Engineer: The target is an L,D-transpeptidase from Rhodobacterales: MDEIIIAVVDKSDQKLHLYENGLKKYSWEVSTARKGKVTPTGTWNAQWLSKHHKSSIYNNAPMPYSIFYHGNFAIHGTDQISRLGMPASSGCVRLHPENAAVLYAMVEQVGKSNFAVRVID

The starting nanobody, numbered sequentially, is: QVQLVESGGGLVQAGGSLRLSCAASGSISDILITGWYRQAPGKQRELVATILAPTGIKYADSVKGRFTISRDNAKNTVYLQMNSLKPEDTAVYYCRHGVFQGLRFKTYWGQGTQVTVSS

Backbone model:
Amino acid sequence: MDEIIIAVVDKSDQKLHLYENGLKKYSWEVSTARKGKVTPTGTWNAQWLSKHHKSSIYNNAPMPYSIFYHGNFAIHGTDQISRLGMPASSGCVRLHPENAAVLYAMVEQVGKSNFAVRVID
Amino acid sequence: QVQLVESGGGLVQAGGSLRLSCAASGSISDILITGWYRQAPGKQRELVATILAPTGIKYADSVKGRFTISRDNAKNTVYLQMNSLKPEDTAVYYCRHGVFQGLRFKTYWGQGTQVTVSS
Repeated sequence: MDEIIIAVVDKSDQKLHLYENGLKKYSWEVSTARKGKVTPTGTWNAQWLSKHHKSSIYNNAPMPYSIFYHGNFAIHGTDQISRLGMPASSGCVRLHPENAAVLYAMVEQVGKSNFAVRVID
Repeated sequence: QVQLVESGGGLVQAGGSLRLSCAASGSISDILITGWYRQAPGKQRELVATILAPTGIKYADSVKGRFTISRDNAKNTVYLQMNSLKPEDTAVYYCRHGVFQGLRFKTYWGQGTQVTVSS
């Protein structure tokens, strides 16, 4: 069975709604950019994946299960779980690490060109 | 609402080519996924080719290398170029658009266009 995965990041409610073949499968809390930073709106496919990523921009901060979709912007896990559900990042889309692991595995299975991220206001 | 109109089907000899078009009418500005499906007599509808915005393209194994999907955003039209046609490609071909309205996923289907490939 060929699968297509769509992650809709809704900045207004700080949630990622995950669709598998058009059917909503998960709704996870996220953190997008805090005041003074930006998580750009748009639609992108995954560009590259990095399971144990460290941010070269932010002093090697861990970014487990990173899915890069637009330049330096990624969906990734975070250990700052208490901040999920509110804007707290420097621009990336932060997920609970367990949810980031699930998403990462799904994207690996379907392939990068069968995954899209849509960020909306 | 959105209406999808397929064209370009017909009768063609094996080895020939056809180009299907799917023109969308109505207010569409936010197509996330679009594609072509087909249904042969007595079979289930199957995926042929899809474009997942912006550049994710997927083909069924049976058509790879022979069929090409493309999209003209200015015309809100999706094409399926079908080359090296085989009798096994005989089916009704349907286009599909998937659009999010907020958090709701809405799917629109065309009425279908018949493709018949003779030996």

Analyst: All structures and binding effects here are computed, not measured, and may be mistaken.

Engineer: What does F100L in the binder's CDR3 do?

Analyst: It gives a better predicted binder and becomes the parent sequence. Phenylalanine lies against the target's I6, V8 and Y19, while leucine keeps only V8. Elsewhere, binder L47 gains contact with target D2, and binder A53 a backbone hydrogen bond to target N45. The smaller side chain may let the nanobody settle differently.

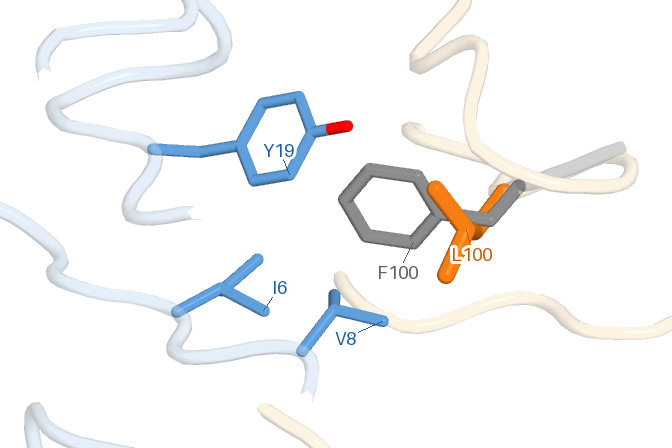
F100L beside target I6, V8 and Y19, with the old side chain gray, the new one orange and target residues blue. These views use one predicted model apiece and draw its polar contacts as dashes; only those that persist from model to model count as bonds in the text.

Engineer: And the same replacement further along CDR3, F105L?

Analyst: Predicted affinity is lower. In the parent sequence, F105 covers the target's I6, Y19 and G22, and with leucine no reliable binding pose emerges. This patch probably needs the broad, flat ring.

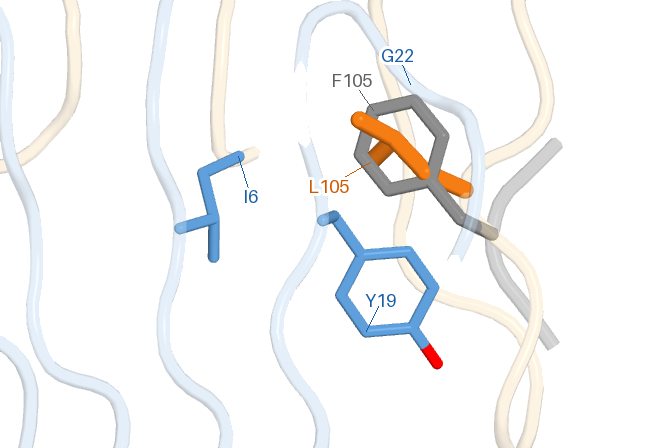
F105L with target I6, Y19 and G22.

Engineer: How does L52T fare in CDR2?

Analyst: It is expected to reduce affinity sharply. L52 nestles among the target's I4, N114, F115 and A116, whereas the threonine variant cannot be placed with confidence. A shorter, polar side chain likely leaves this largely hydrophobic surface poorly covered.

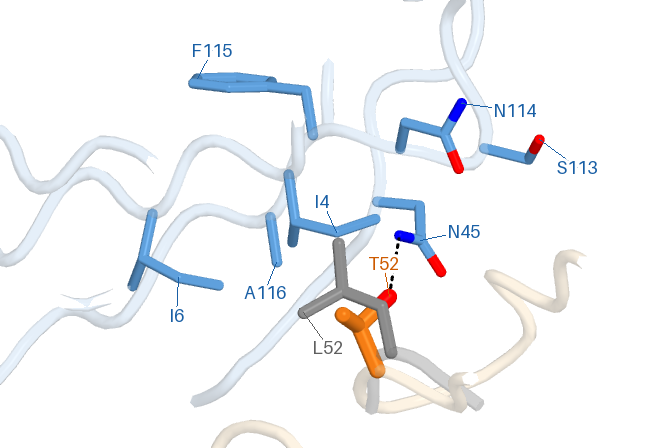
L52T with target I4, N114, F115 and A116.

Engineer: What about G56R in the same loop?

Analyst: That is a much poorer predicted binder. G56 makes a backbone hydrogen bond to target N45, and arginine leaves the pose uncertain. Glycine permits close approach and unusual backbone angles, either of which a large side chain could compromise.

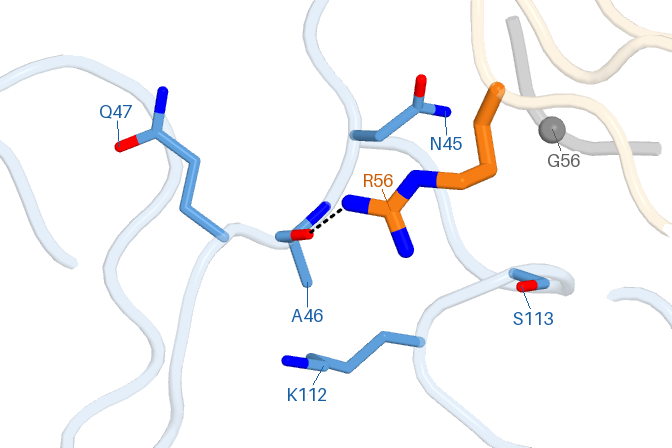
G56R near target N45 and S113.

Engineer: Suppose CDR2 takes L52V/K58W together.

Analyst: The variant is expected to be a weaker binder, and no dependable pose is found. Valine shortens the hydrophobic side chain at 52. Tryptophan replaces a lysine that forms a salt bridge with target D2, hydrogen-bonds to the M1 backbone and touches N114. Either change could be responsible.

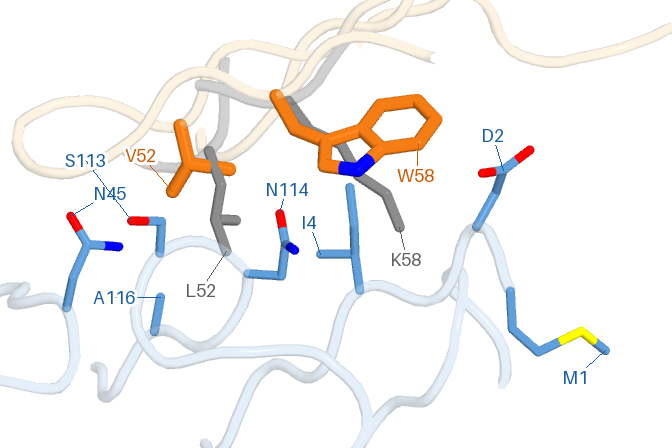
L52V/K58W laid onto the parent sequence's pose, with target M1, D2, I4, N114 and A116.

Engineer: And L52I by itself?

Analyst: Predicted affinity falls. Isoleucine retains the target's I4 and N114 and adds a backbone hydrogen bond to N45, but gives up F115 and A116. Binder F105 also loses target I6. The two isomers are equally large, so shape seems to matter: like threonine and valine, isoleucine branches next to the backbone.

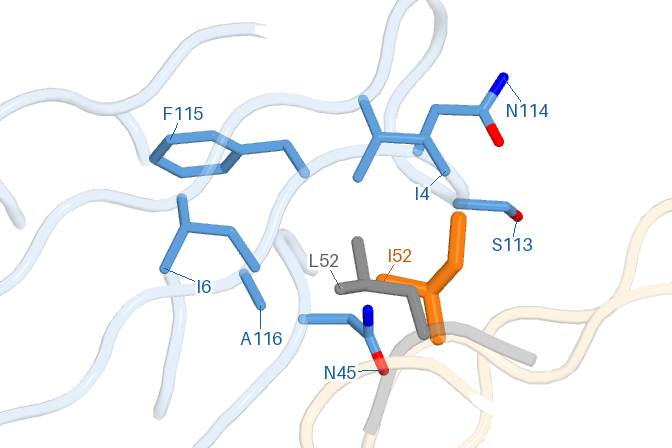
L52I with target I4, N45, N114, F115 and A116.

Engineer: What happens with K58Y?

Analyst: It is expected to be a far weaker binder. No trustworthy pose remains to show what replaces lysine's contacts with target M1, D2 and N114. Lost charge or the bulk of a rigid ring could be the cause.

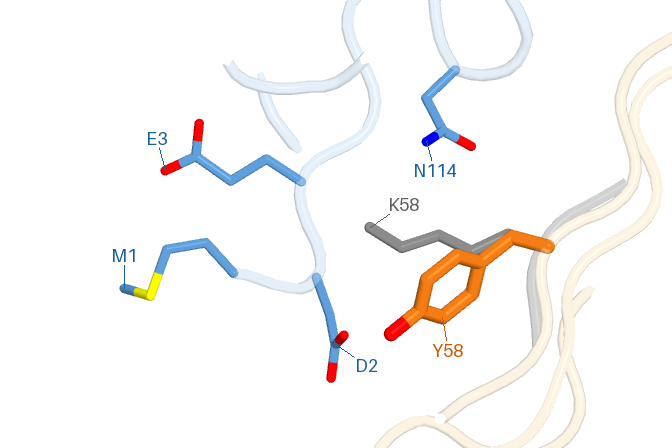
K58Y laid onto the parent sequence's pose, with target M1, D2 and N114.

Engineer: How does K58T compare?

Analyst: Predicted affinity is essentially unchanged, and the parent sequence keeps lysine. Threonine trades the salt bridge and M1 hydrogen bond for a hydrogen bond to target N114. Binder I33 and R96 now reach target M1, while binder L47 leaves target D2. The charge thus appears dispensable, which makes bulk the likelier problem with tyrosine.

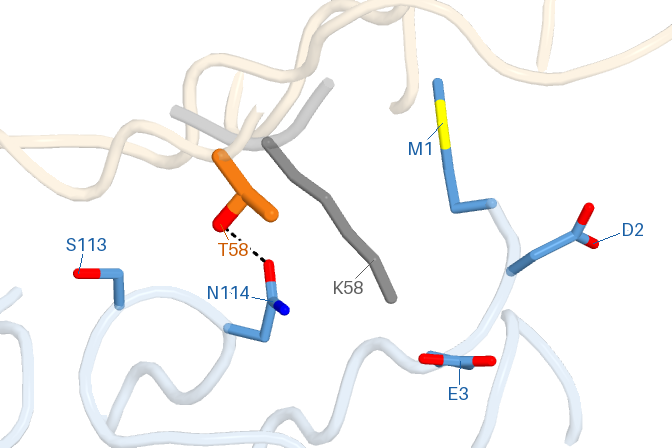
K58T with target M1, D2 and N114.

Engineer: What about R96W, at the base of CDR3?

Analyst: It is a poorer predicted binder, with no well-defined pose. R96 has no consistent target contact in the parent sequence, so the contacts offer no explanation.

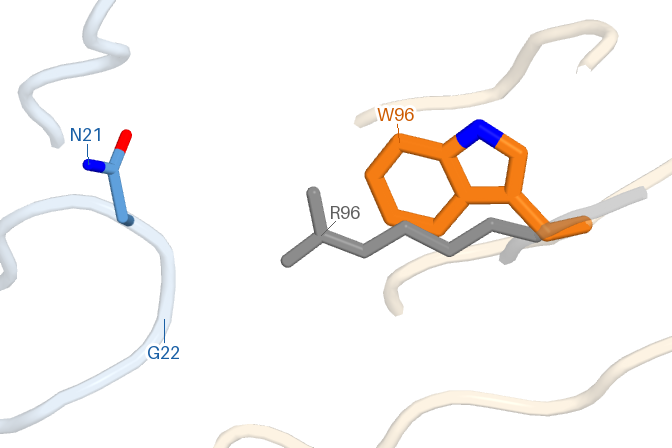
R96W near target N21 and G22.

Engineer: Back at 105, what does F105N do?

Analyst: Predicted affinity drops steeply, and the pose becomes unreliable. Small, polar asparagine presumably cannot replace the ring's nonpolar coverage of target I6, Y19 and G22. It fares worse than leucine, which is at least hydrophobic.

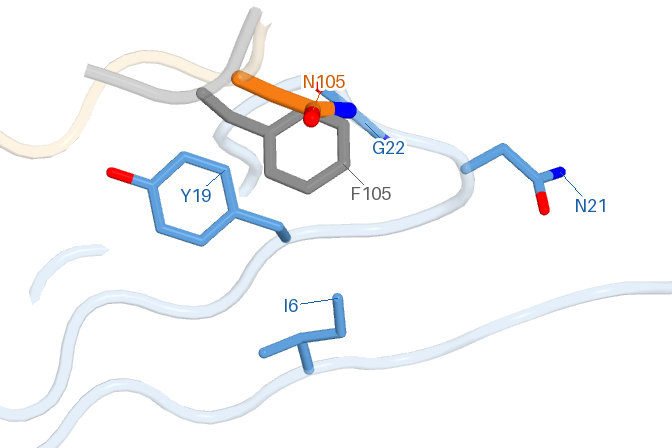
F105N with target I6, Y19 and G22.

Engineer: And going smaller at 100, with L100V?

Analyst: This is expected to reduce affinity. L100 rests on target V8, and valine yields no convincing pose. It may be too short to reach, making leucine a useful middle size between valine and phenylalanine.

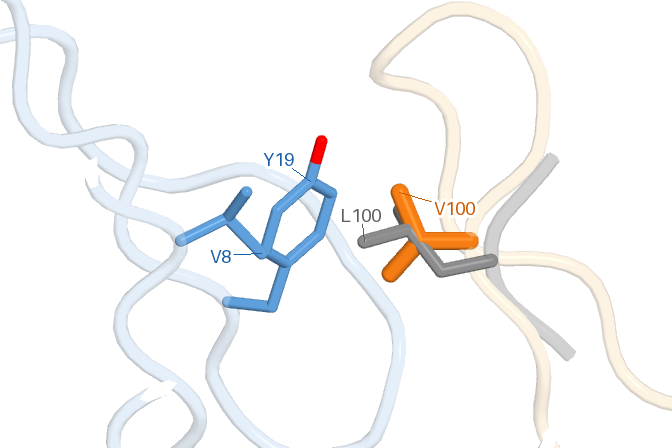
L100V with target V8 and Y19.

Engineer: How about L32G/I57Q, spanning CDR1 and CDR2?

Analyst: The pair makes a much poorer predicted binder that cannot be positioned reliably. L32 sits against target I6, while I57 only grazes target S113. Removing the leucine side chain is the more plausible cause, but the replacements are not tested separately.

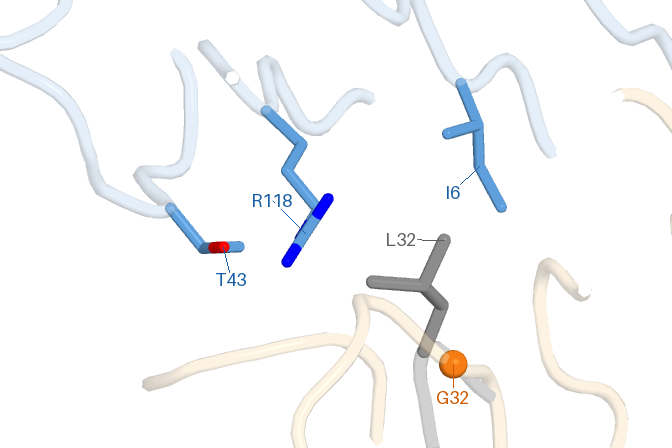
The L32G replacement with target I6, T43 and R118.

Engineer: What comes of I33L/G98L, in CDR1 and CDR3?

Analyst: Predicted affinity is higher, and both enter the parent sequence. I33 lies against target I4, whereas L33 only brushes D2 and I4. Position 98 has no stable target contact before or after. These contacts do not account for the gain, and neither replacement can be credited alone.

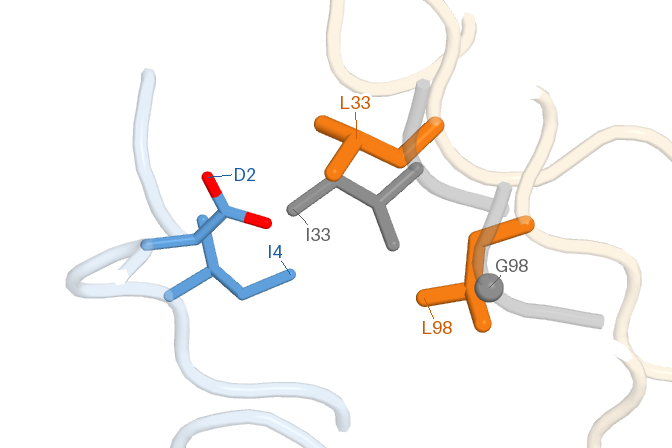
I33L/G98L with target D2 and I4.

Engineer: And A53G in CDR2?

Analyst: It is expected to enhance affinity and is carried forward. Alanine's backbone hydrogen bond to target N45 gives way to glancing contact with T43 and N45. However, binder L32 gains packing against target R118, and binder L100 against target V8. A more flexible loop might help the other loops seat themselves.

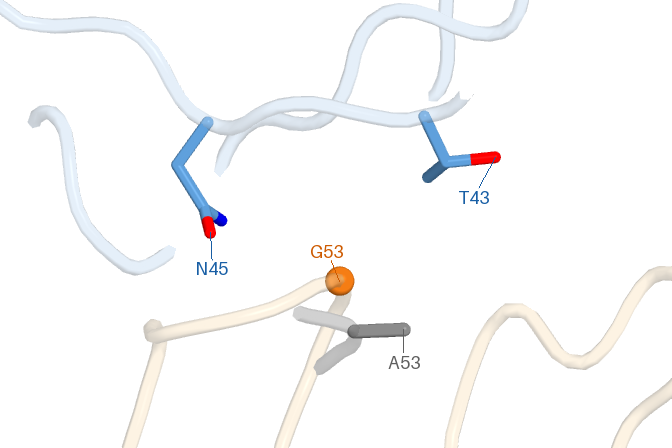
A53G with target T43 and N45.

Engineer: What is the effect of T50I/L100E?

Analyst: Predicted affinity is far lower, with no credible pose. T50, in CDR2, scarcely meets target M1, while L100 contacts target V8. Putting a charged glutamate against that nonpolar side chain is probably costly, though T50I may contribute.

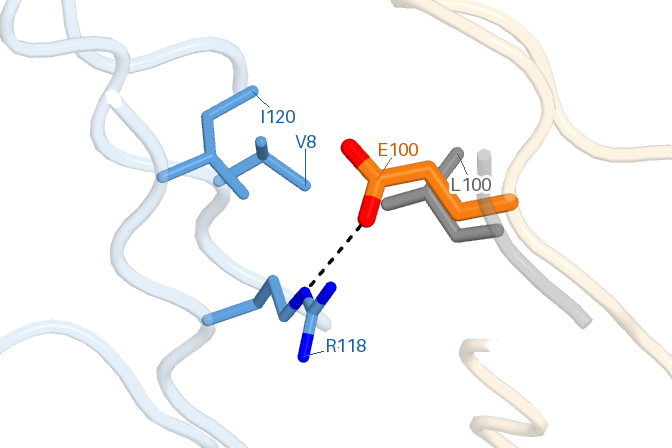
The L100E replacement with target V8, R118 and I120.

Engineer: How does T34V in CDR1 do?

Analyst: It is expected to be a much stronger binder and becomes the parent sequence. Neither residue contacts the target consistently. Binder L33 gains packing on target I4, binder K58 a hydrogen bond to target N114, and binder L103 a backbone hydrogen bond to target Y19. Meanwhile, binder D30 and L32 lose packing on target R118, and L103 on target V8. Swapping a hydroxyl for a methyl may improve the nanobody's internal packing, indirectly positioning its loops.

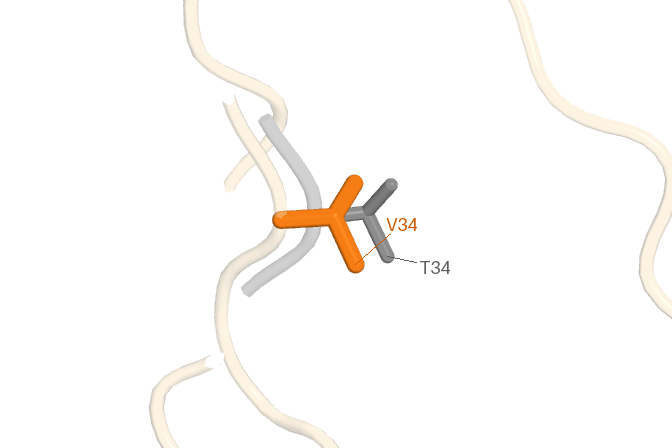
T34V, with no target residue close enough to be drawn.

Engineer: What if the ring at 105 gains a hydroxyl, with F105Y?

Analyst: That is expected to reduce affinity greatly. F105 now spans the target's I6, V8, Y19 and G22, but tyrosine holds only the last two. Binder D30 loses its salt bridge to target R118, and binder K58 its hydrogen bond to target N114. New backbone hydrogen bonds from binder D30 and L100 to R118, and binder L103 packing on target V8, apparently do not compensate. The hydroxyl may push the ring off the hydrophobic patch.

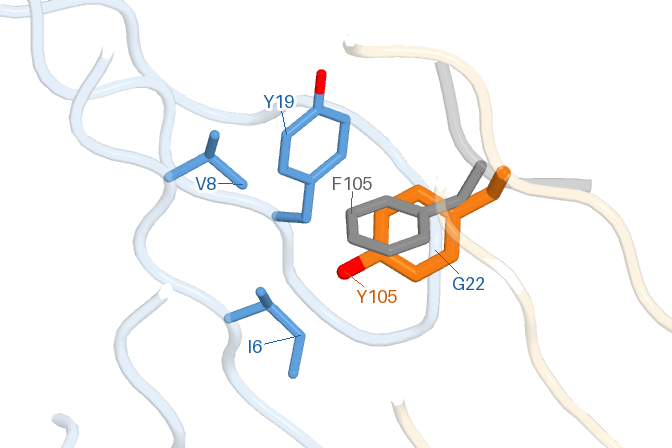
F105Y with target I6, V8, Y19 and G22.

Engineer: And G56E/L98M?

Analyst: It is a poorer predicted binder, so the parent sequence stays. Glutamate leans on target N45 and S113 but lacks glycine's backbone hydrogen bond, and binder L52 loses target I6. Methionine, like leucine, only skims target I4 and I6, adding a light touch on G22. The G56R result points toward position 56, though this pair cannot settle it.

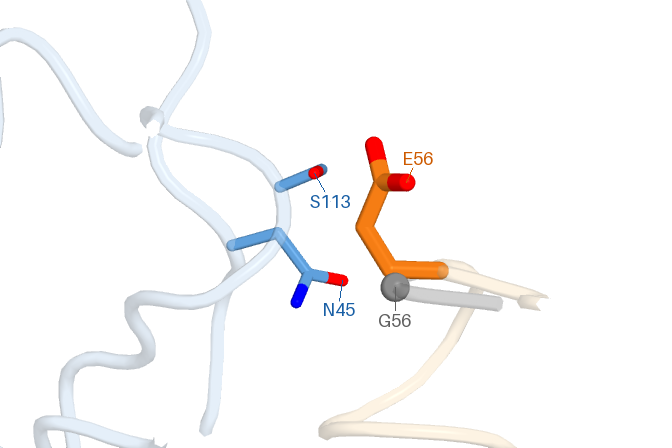
The G56E replacement with target N45 and S113.

Engineer: Which design is best overall?

Analyst: The one carrying I33L/T34V/A53G/G98L/F100L, a far better predicted binder than the start, with a confidently modelled interface: QVQLVESGGGLVQAGGSLRLSCAASGSISDILLVGWYRQAPGKQRELVATILGPTGIKYADSVKGRFTISRDNAKNTVYLQMNSLKPEDTAVYYCRHLVLQGLRFKTYWGQGTQVTVSS

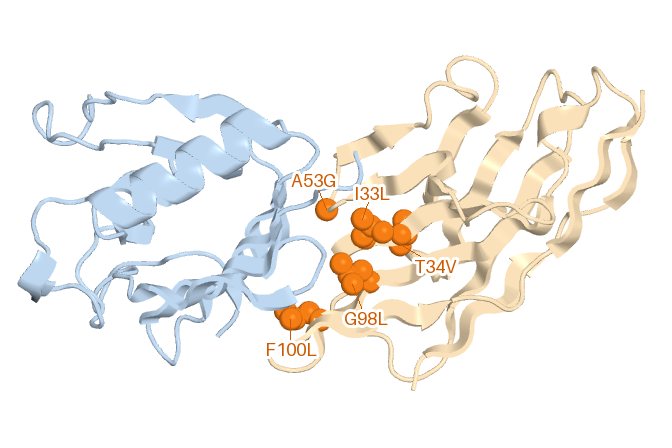
The final complex, with the target pale blue, the binder pale orange and side chains that differ from the start as orange spheres.

Engineer: What does this target want from a binder?

Analyst: The predictions favor well-fitted hydrophobic side chains over the target's I4, I6, V8 and Y19. On the binder, that means leucine at 52, reaching target F115 and A116 too, leucine at 100 and phenylalanine at 105. Binder L32, L33 and L103 extend this coverage.

Polar contacts complete the modelled interface. Binder D30 pairs with target R118, binder L52, T55 and G56 hydrogen-bond to target N45, and binder L103 to target Y19. Position 58 accepts lysine or threonine, either able to hydrogen-bond to target N114. Glycine at 53 and valine at 34 are favored despite little or no direct contact.

The predictions argue against polar or beta-branched residues at 52, smaller or hydroxylated ones at 105, valine and probably charge at 100, large side chains at 56, aromatics at 58 and tryptophan at 96.